User: How can a small helical binder grip a site where exposed hydrophobic side chains sit among acidic loops? It has to cover the greasy parts without stranding charged and polar groups away from water. My target is an FeS cluster biogenesis domain-containing protein from Paenibacillus.

Target sequence: MKIQVTPLAEKRLKERLGSQPGTFKLFYDTVDCGCDGINVLLILDKPDTGDLHVDAGDLPVVVGNQHEIFYEEQLKLDADANTSTFKLSSDSQLYGQNILVRDTRGLQEFESAPASACEVRTRS

Starting minibinder, 64 residues: SFRRKLRRIRRAYRRFLRNYLGQRRRVIRKGRGRLSPGELADRLRYLFELYVEHFMNQVERILN

Here is the predicted structure of the unmutated complex.
């Protein structure tokens, strides 16, 4: 599985990562009720047990073992020039527009944004 | 209005059905020859649960 990350997307993801260590995770999130797609990018302190490496160039990217089969082998990750969101696609399929990056690194246990909980109700 | 909420739910349901069935077909194609039939069935059940849960969250937002 390989993701071609565009130059703008790489720049913005590195900015979100900052100087703190972290790994991006491609994730199917069911709690984002306002969007057509269910894909998000998480930032983790380290990969979860069983996570699979994704070839994304210099960016550290993983996918869950149970989620890997949901994605094609060749993907493109692009950034929206005007928003803080991303687009994930292949030659044959759009996986999501307006993909959000959600930093879940455990420096602080604040916010009500559980990483993968599906019982979370709609918010604001 | 309540009628407008029902129309939004119907639209969300049609989108869920189209997206799930499309993704299901692709997962079957990718999994054939890579996974046992039982493993593939488990992955398809998990995919279905994710799509249903997303749809139900959308319904809940529309009604609230």
């Amino acid at each position: 599985m390989k993701i071609q990350v565009t130059p703008l997307a790489e720049k913005r993801l590195k900015e979100r990562l900052g100087s703190q260590p972290g790994t991006f995770k491609l994730f199917y999130d069911t709690v984002d009720c306002g969007c057509d797609g269910i894909n998000v990018l998480l930032i983790l302190d380290k990969p979860d047990t069983g996570d699979l490496h994704v070839d994304a160039g210099d960016l550290p990217v993983v996918v869950g073992n149970q989620h890997e089969i949901f994605y094609e082998e060749q993907l493109k990750l692009d950034a929206d020039a005007n928003t803080s969101t991303f687009k994930l696609s292949s030659d044959s399929q759009l996986y999501g527009q307006n993909i959000l990056v959600r930093d879940t690194r455990g420096l602080q246990e604040f916010e009500s944004a559980p990483a993968s909980a599906c019982e979370v109700r709609t918010r604001s | 209005s309540f009628r407008r909420k029902l129309r939004r739910i119907r639209r969300a349901y049609r989108r869920f059905l189209r997206n799930y069935l499309g993704q299901r077909r692709r997962v079957i194609r990718k999994g054939r020859g890579r996974l046992s039939p039982g493993e593939l069935a488990d992955r398809l059940r998990y995919l279905f649960e994710l799509y249903v849960e997303h749809f139900m969250n959308q319904v809940e937002r529309i009604l609230n």

Model: The binder meets this surface with two helices and their connecting loop. Its V27, L35, L47 and L50 lie against a patch including the target's I69 and F70, while its K30 and R34 pair with the target's E68 and E73. All structures and rankings here are computed, not measured.

User: What does L40I+H54T do in the second helix?

Model: It comes out behind in the prediction. Binder L40 has no stable contact, whereas H54 rests against target T30 and I38 and hydrogen-bonds to the backbone of D32. The variant cannot be placed reliably. Losing the histidine is the likelier cause, though the pair leaves that open.

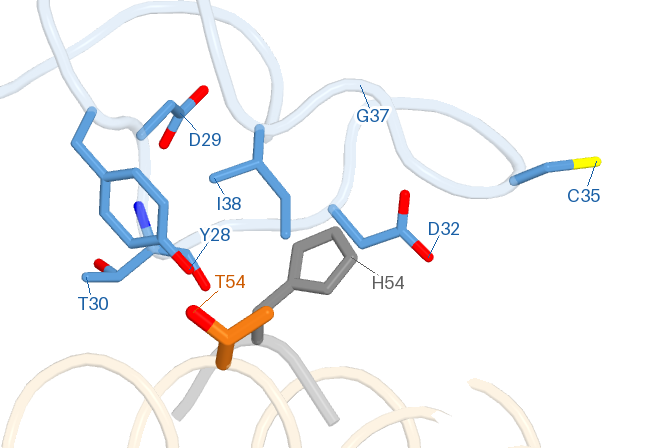
H54T near target T30, D32 and I38, with the old side chain gray, the new one orange and target residues blue. In every panel, a dashed line is a polar contact in that particular model; the text follows the consensus of the predictions, so the two can differ.

User: And L21R, in the first helix?

Model: It ranks about the same as the start. Neither side chain keeps a contact with the target, which may explain the tolerance. Binder R26 picks up target Y95 without evident benefit.

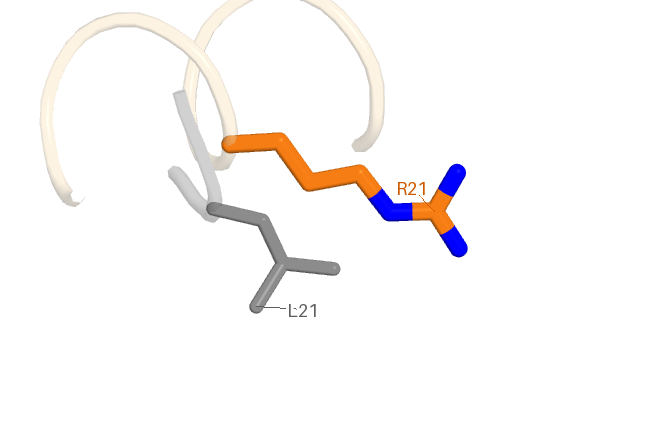
L21R, with no target residue close enough to draw.

User: How about N19R, on the same helix?

Model: Predicted affinity is essentially unchanged. The asparagine only grazes target D36, while arginine forms a salt bridge with it and a hydrogen bond to its backbone. Binder R15 stops packing against D36, so the gain may be offset.

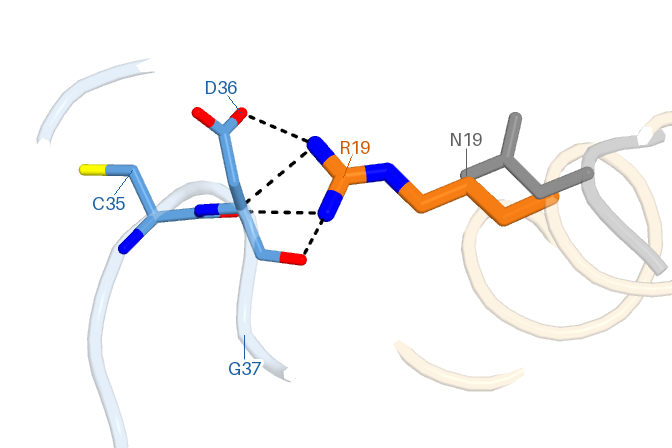
N19R beside target C35, D36 and G37.

User: What happens with R43M in the second helix?

Model: This is a poorer predicted binder. The arginine lies against target I69, and with methionine the binding geometry is uncertain. Methionine could supply similar hydrophobic contact, so the charged tip may matter too.

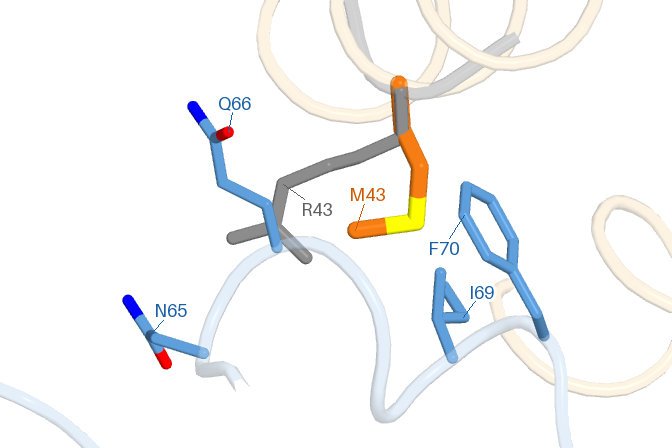
R43M laid onto the earlier design's pose, near target Q66, I69 and F70.

User: What about V27F in the first helix?

Model: It ranks worse. Valine nestles against target I69 and F70, and no dependable arrangement emerges with phenylalanine. The ring is probably too bulky for that space.

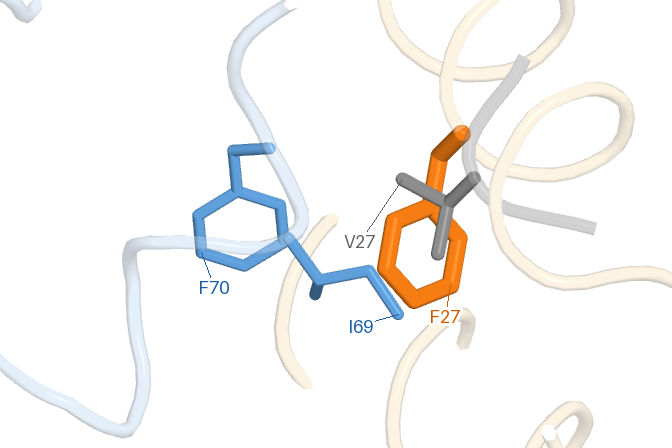
V27F beside target I69 and F70.

User: And R61Y, near the binder's C-terminus?

Model: The prediction is about level, so the start remains the working design. Tyrosine touches target C33 just as arginine does. Elsewhere, binder R34 loses its salt bridge to target E73.

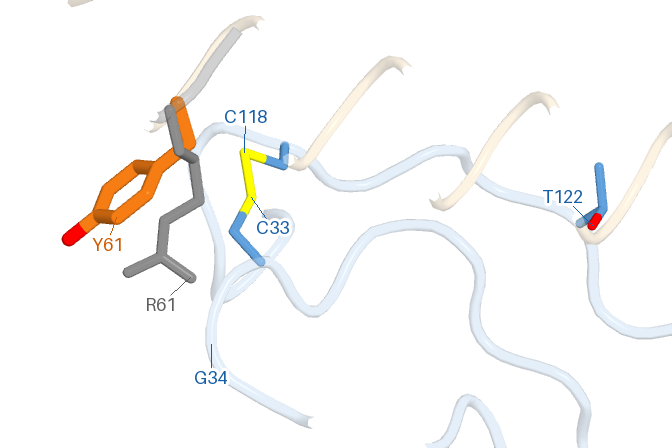
R61Y with target C33, G34, C118 and T122.

User: How does N19D fare?

Model: It comes out ahead in the prediction and becomes the working design. The faint contact with target D36 disappears. Binder Q58 now meets target D32, while binder L50 and R61 lose their packing against target Y28 and C33, respectively. These shifts do not clearly explain the gain.

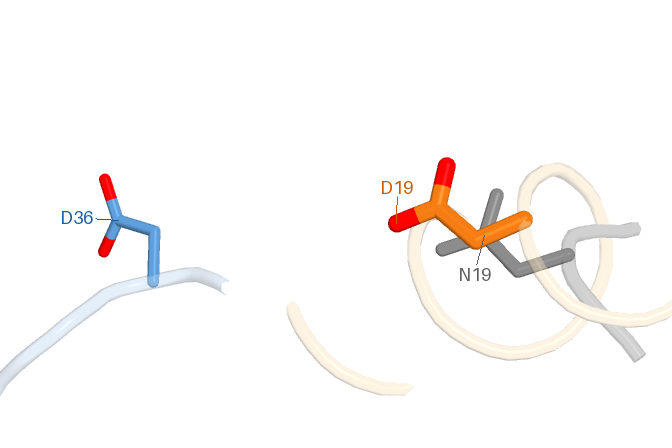
N19D near target D36.

User: With D19 in place, what does R43M do?

Model: Predicted affinity is again lower. Arginine still leans on target I69, and the methionine variant again lacks a trustworthy placement. The preference holds in both backgrounds.

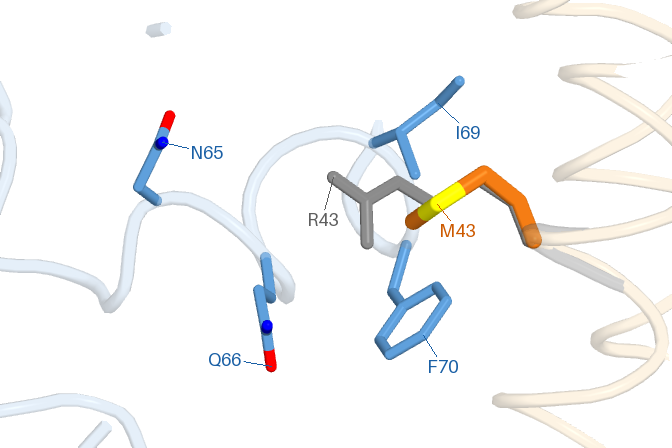
R43M near target N65, Q66, I69 and F70.

User: What about Y46H in the second helix?

Model: It roughly ties with the working design and is not kept. Histidine preserves the hydrogen bond to target H67 and the contact with F70, but gives up packing against Q66 and H67. Binder L50 regains target Y28. Either polar ring seems adequate here.

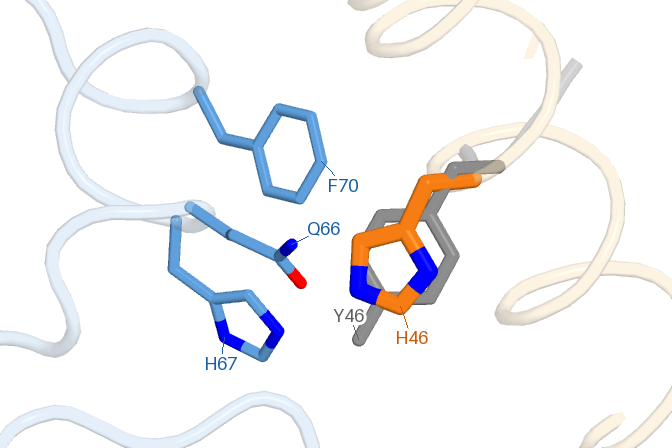
Y46H beside target Q66, H67 and F70.

User: And K30H+R61K, one in each helix?

Model: This design ranks far worse, and its docking is unresolved. Binder K30 pairs with target E68 and E73, hydrogen-bonds to the backbones of E68 and Y71, and lies along I69. In the working design, R61 forms a salt bridge with target D32. A shorter, mostly neutral histidine probably cannot maintain the lysine's network, but R61K may contribute.

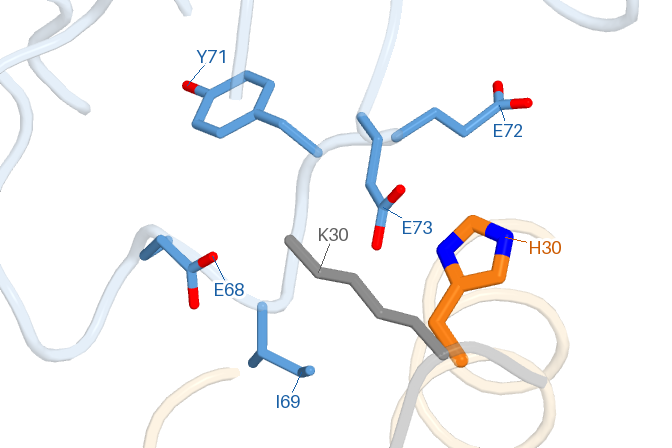
K30H among target E68, I69, Y71 and E73.

User: What does K30T+E60D give?

Model: A poorer predicted binder. Threonine only brushes target I69, and the lysine's salt bridges and hydrogen bonds are gone. Neither acid at binder position 60 holds a contact, so suspicion falls on K30T, although it is not isolated.

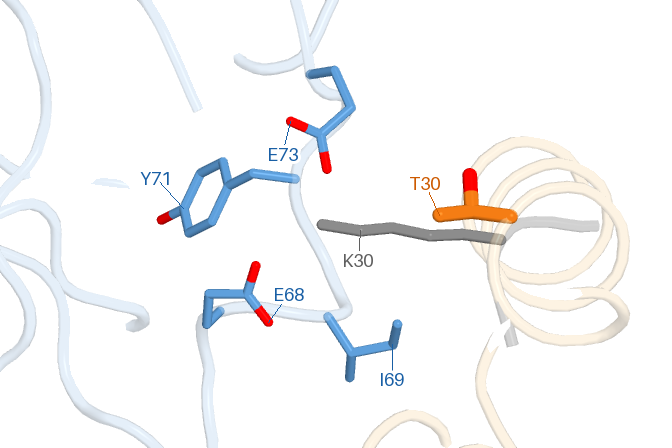
K30T near target E68, I69, Y71 and E73.

User: How about Y51K in the second helix?

Model: Predicted affinity is much lower. The tyrosine covers target Y28 and I38, and the lysine variant has no convincing fit. Replacing a broad ring with a flexible, charged chain probably suits this hydrophobic surface badly.

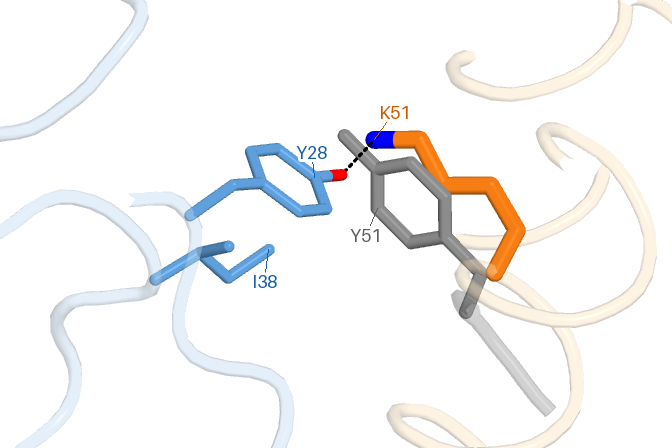
Y51K beside target Y28 and I38.

User: And N57Y+Q58N, farther along that helix?

Model: It falls far behind in the prediction. Binder N57 hydrogen-bonds to the backbone of target T30, and Q58 rests on target D32. The mutant complex is too uncertain to read. Tyrosine might crowd the target loop, or the shorter asparagine might fall short of it.

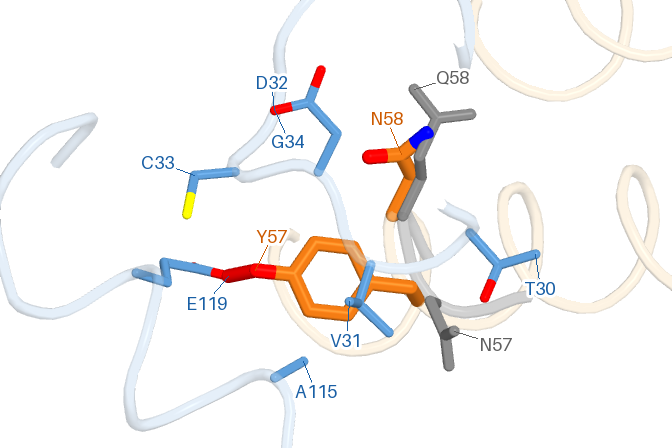
N57Y+Q58N along target T30, V31, D32, C33 and G34.

User: What about Q58Y alone?

Model: It ranks worse. Tyrosine sits against target G34 instead of D32, suggesting that the slimmer glutamine fits this loop better. The working design still carries only N19D.

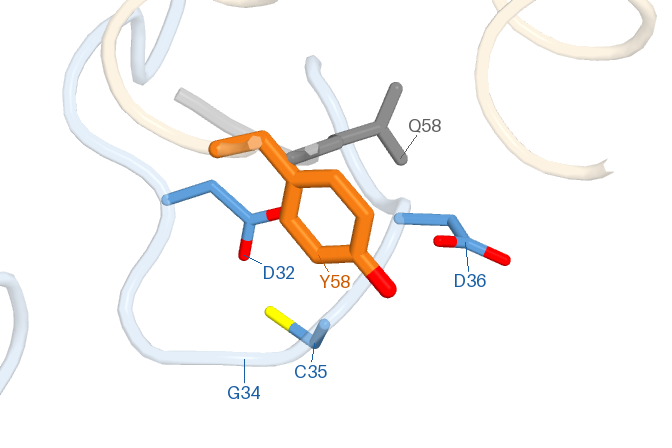
Q58Y near target D32, G34, C35 and D36.

User: What does R26V do in the first helix?

Model: Predicted affinity is higher, and the mutation joins the working design. Arginine touches and hydrogen-bonds to target Q93, whereas valine lies against E72. Binder Q23 gains packing with target Y95 and loses its hydrogen bond to the backbone of F70. A compact side chain may let the helix settle more comfortably.

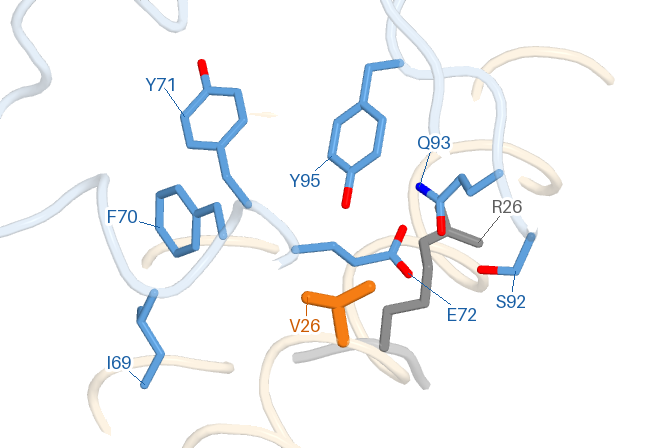
R26V with target F70, Y71, E72, Q93 and Y95.

User: And D19G+K30R on top of that?

Model: It is a far poorer predicted binder, which the contacts do not explain. Binder position 19 skims target Q93 either way, and arginine keeps the lysine's contacts while adding a salt bridge to target E73. Glycine might destabilize the helix, or arginine might fit less easily, but their effects cannot be separated.

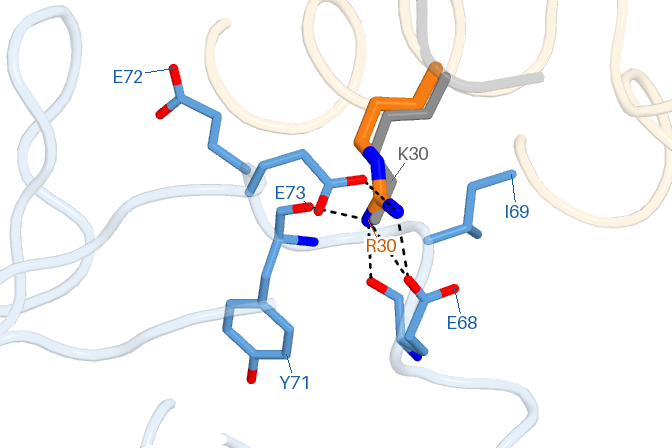
K30R among target E68, I69, Y71 and E73.

User: How does R34Q fare in the connecting loop?

Model: It comes out behind in the prediction. The salt bridge to target E68 vanishes, and glutamine finds no lasting partner, so positive charge appears useful here. A new hydrogen bond from binder R43 to the backbone of target Q66 evidently does not compensate.

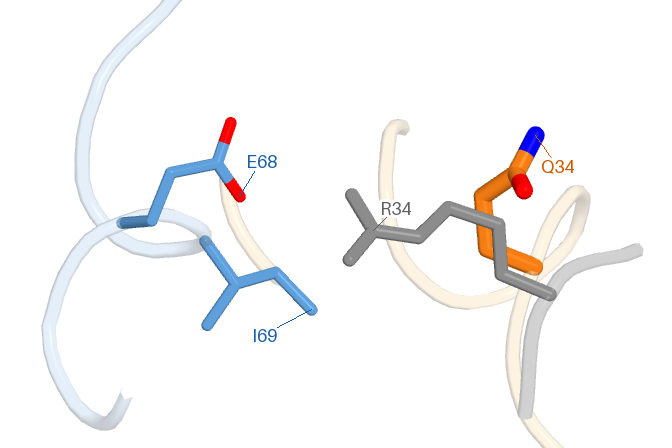
R34Q near target E68 and I69.

User: What about Q23S+Y51H, one in each helix?

Model: The pair ranks better and is kept. Serine retains the glutamine's hydrogen bond to target Y28 but leaves Y95. Histidine preserves the tyrosine's packing against target Y28 and I38 and adds a hydrogen bond to Y28. Elsewhere, binder V26 reaches target F70, binder R15 hydrogen-bonds to the backbone of target D36, and the binder's G22 backbone bonds to target Q93. Smaller side chains may allow a closer approach, though neither mutation can be credited alone.

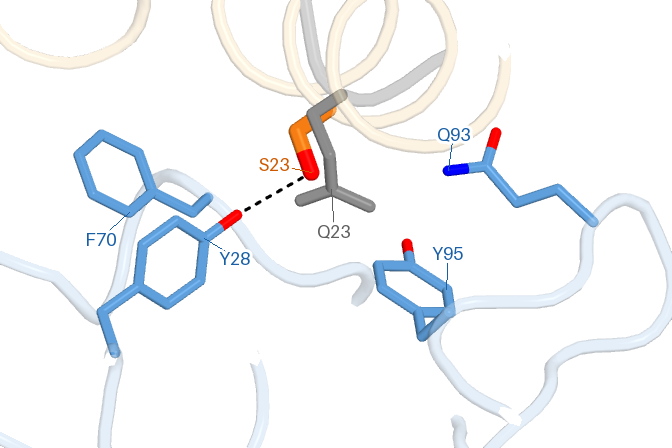
Q23S with target Y28, F70, Q93 and Y95.

User: Which design leads overall, and what does this target want from a binder?

Model: N19D+Q23S+R26V+Y51H leads, ranking far better than the start, with a confidently predicted interface.

Its sequence: SFRRKLRRIRRAYRRFLRDYLGSRRVVIRKGRGRLSPGELADRLRYLFELHVEHFMNQVERILN

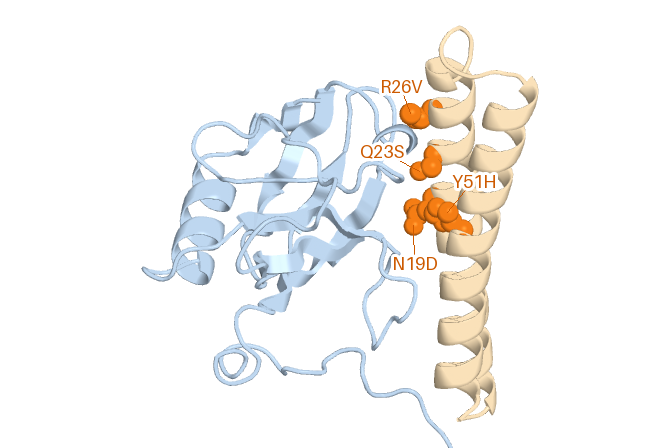
The whole final complex, target pale blue and binder pale orange, with side chains that differ from the start as orange spheres.

The predictions favor compact hydrophobic side chains around target I69 and F70, with binder V26 and V27 supported by L35, L47 and L50. They also favor arginine at binder position 43 and accept tyrosine or histidine at 46. Beside that patch, binder K30 and R34 supply positive charge to the acidic edge formed by target E68 and E73.

Around target Y28 and I38, the preferred combination is a small hydrogen-bonding residue at binder position 23 and a polar ring at 51. Binder H54, N57, Q58 and R61 follow the target loop from T30 to G37, offering polar groups to its backbone. Aspartate is favored at binder position 19, for unclear reasons.

The predictions argue against a bulky ring at binder position 27 or 58, lysine at 51, and neutral replacements for R34 or R43. Changes at 30, 54 and 57 also look risky, though that evidence comes only from paired mutations. An extra salt bridge does not by itself ensure higher predicted affinity.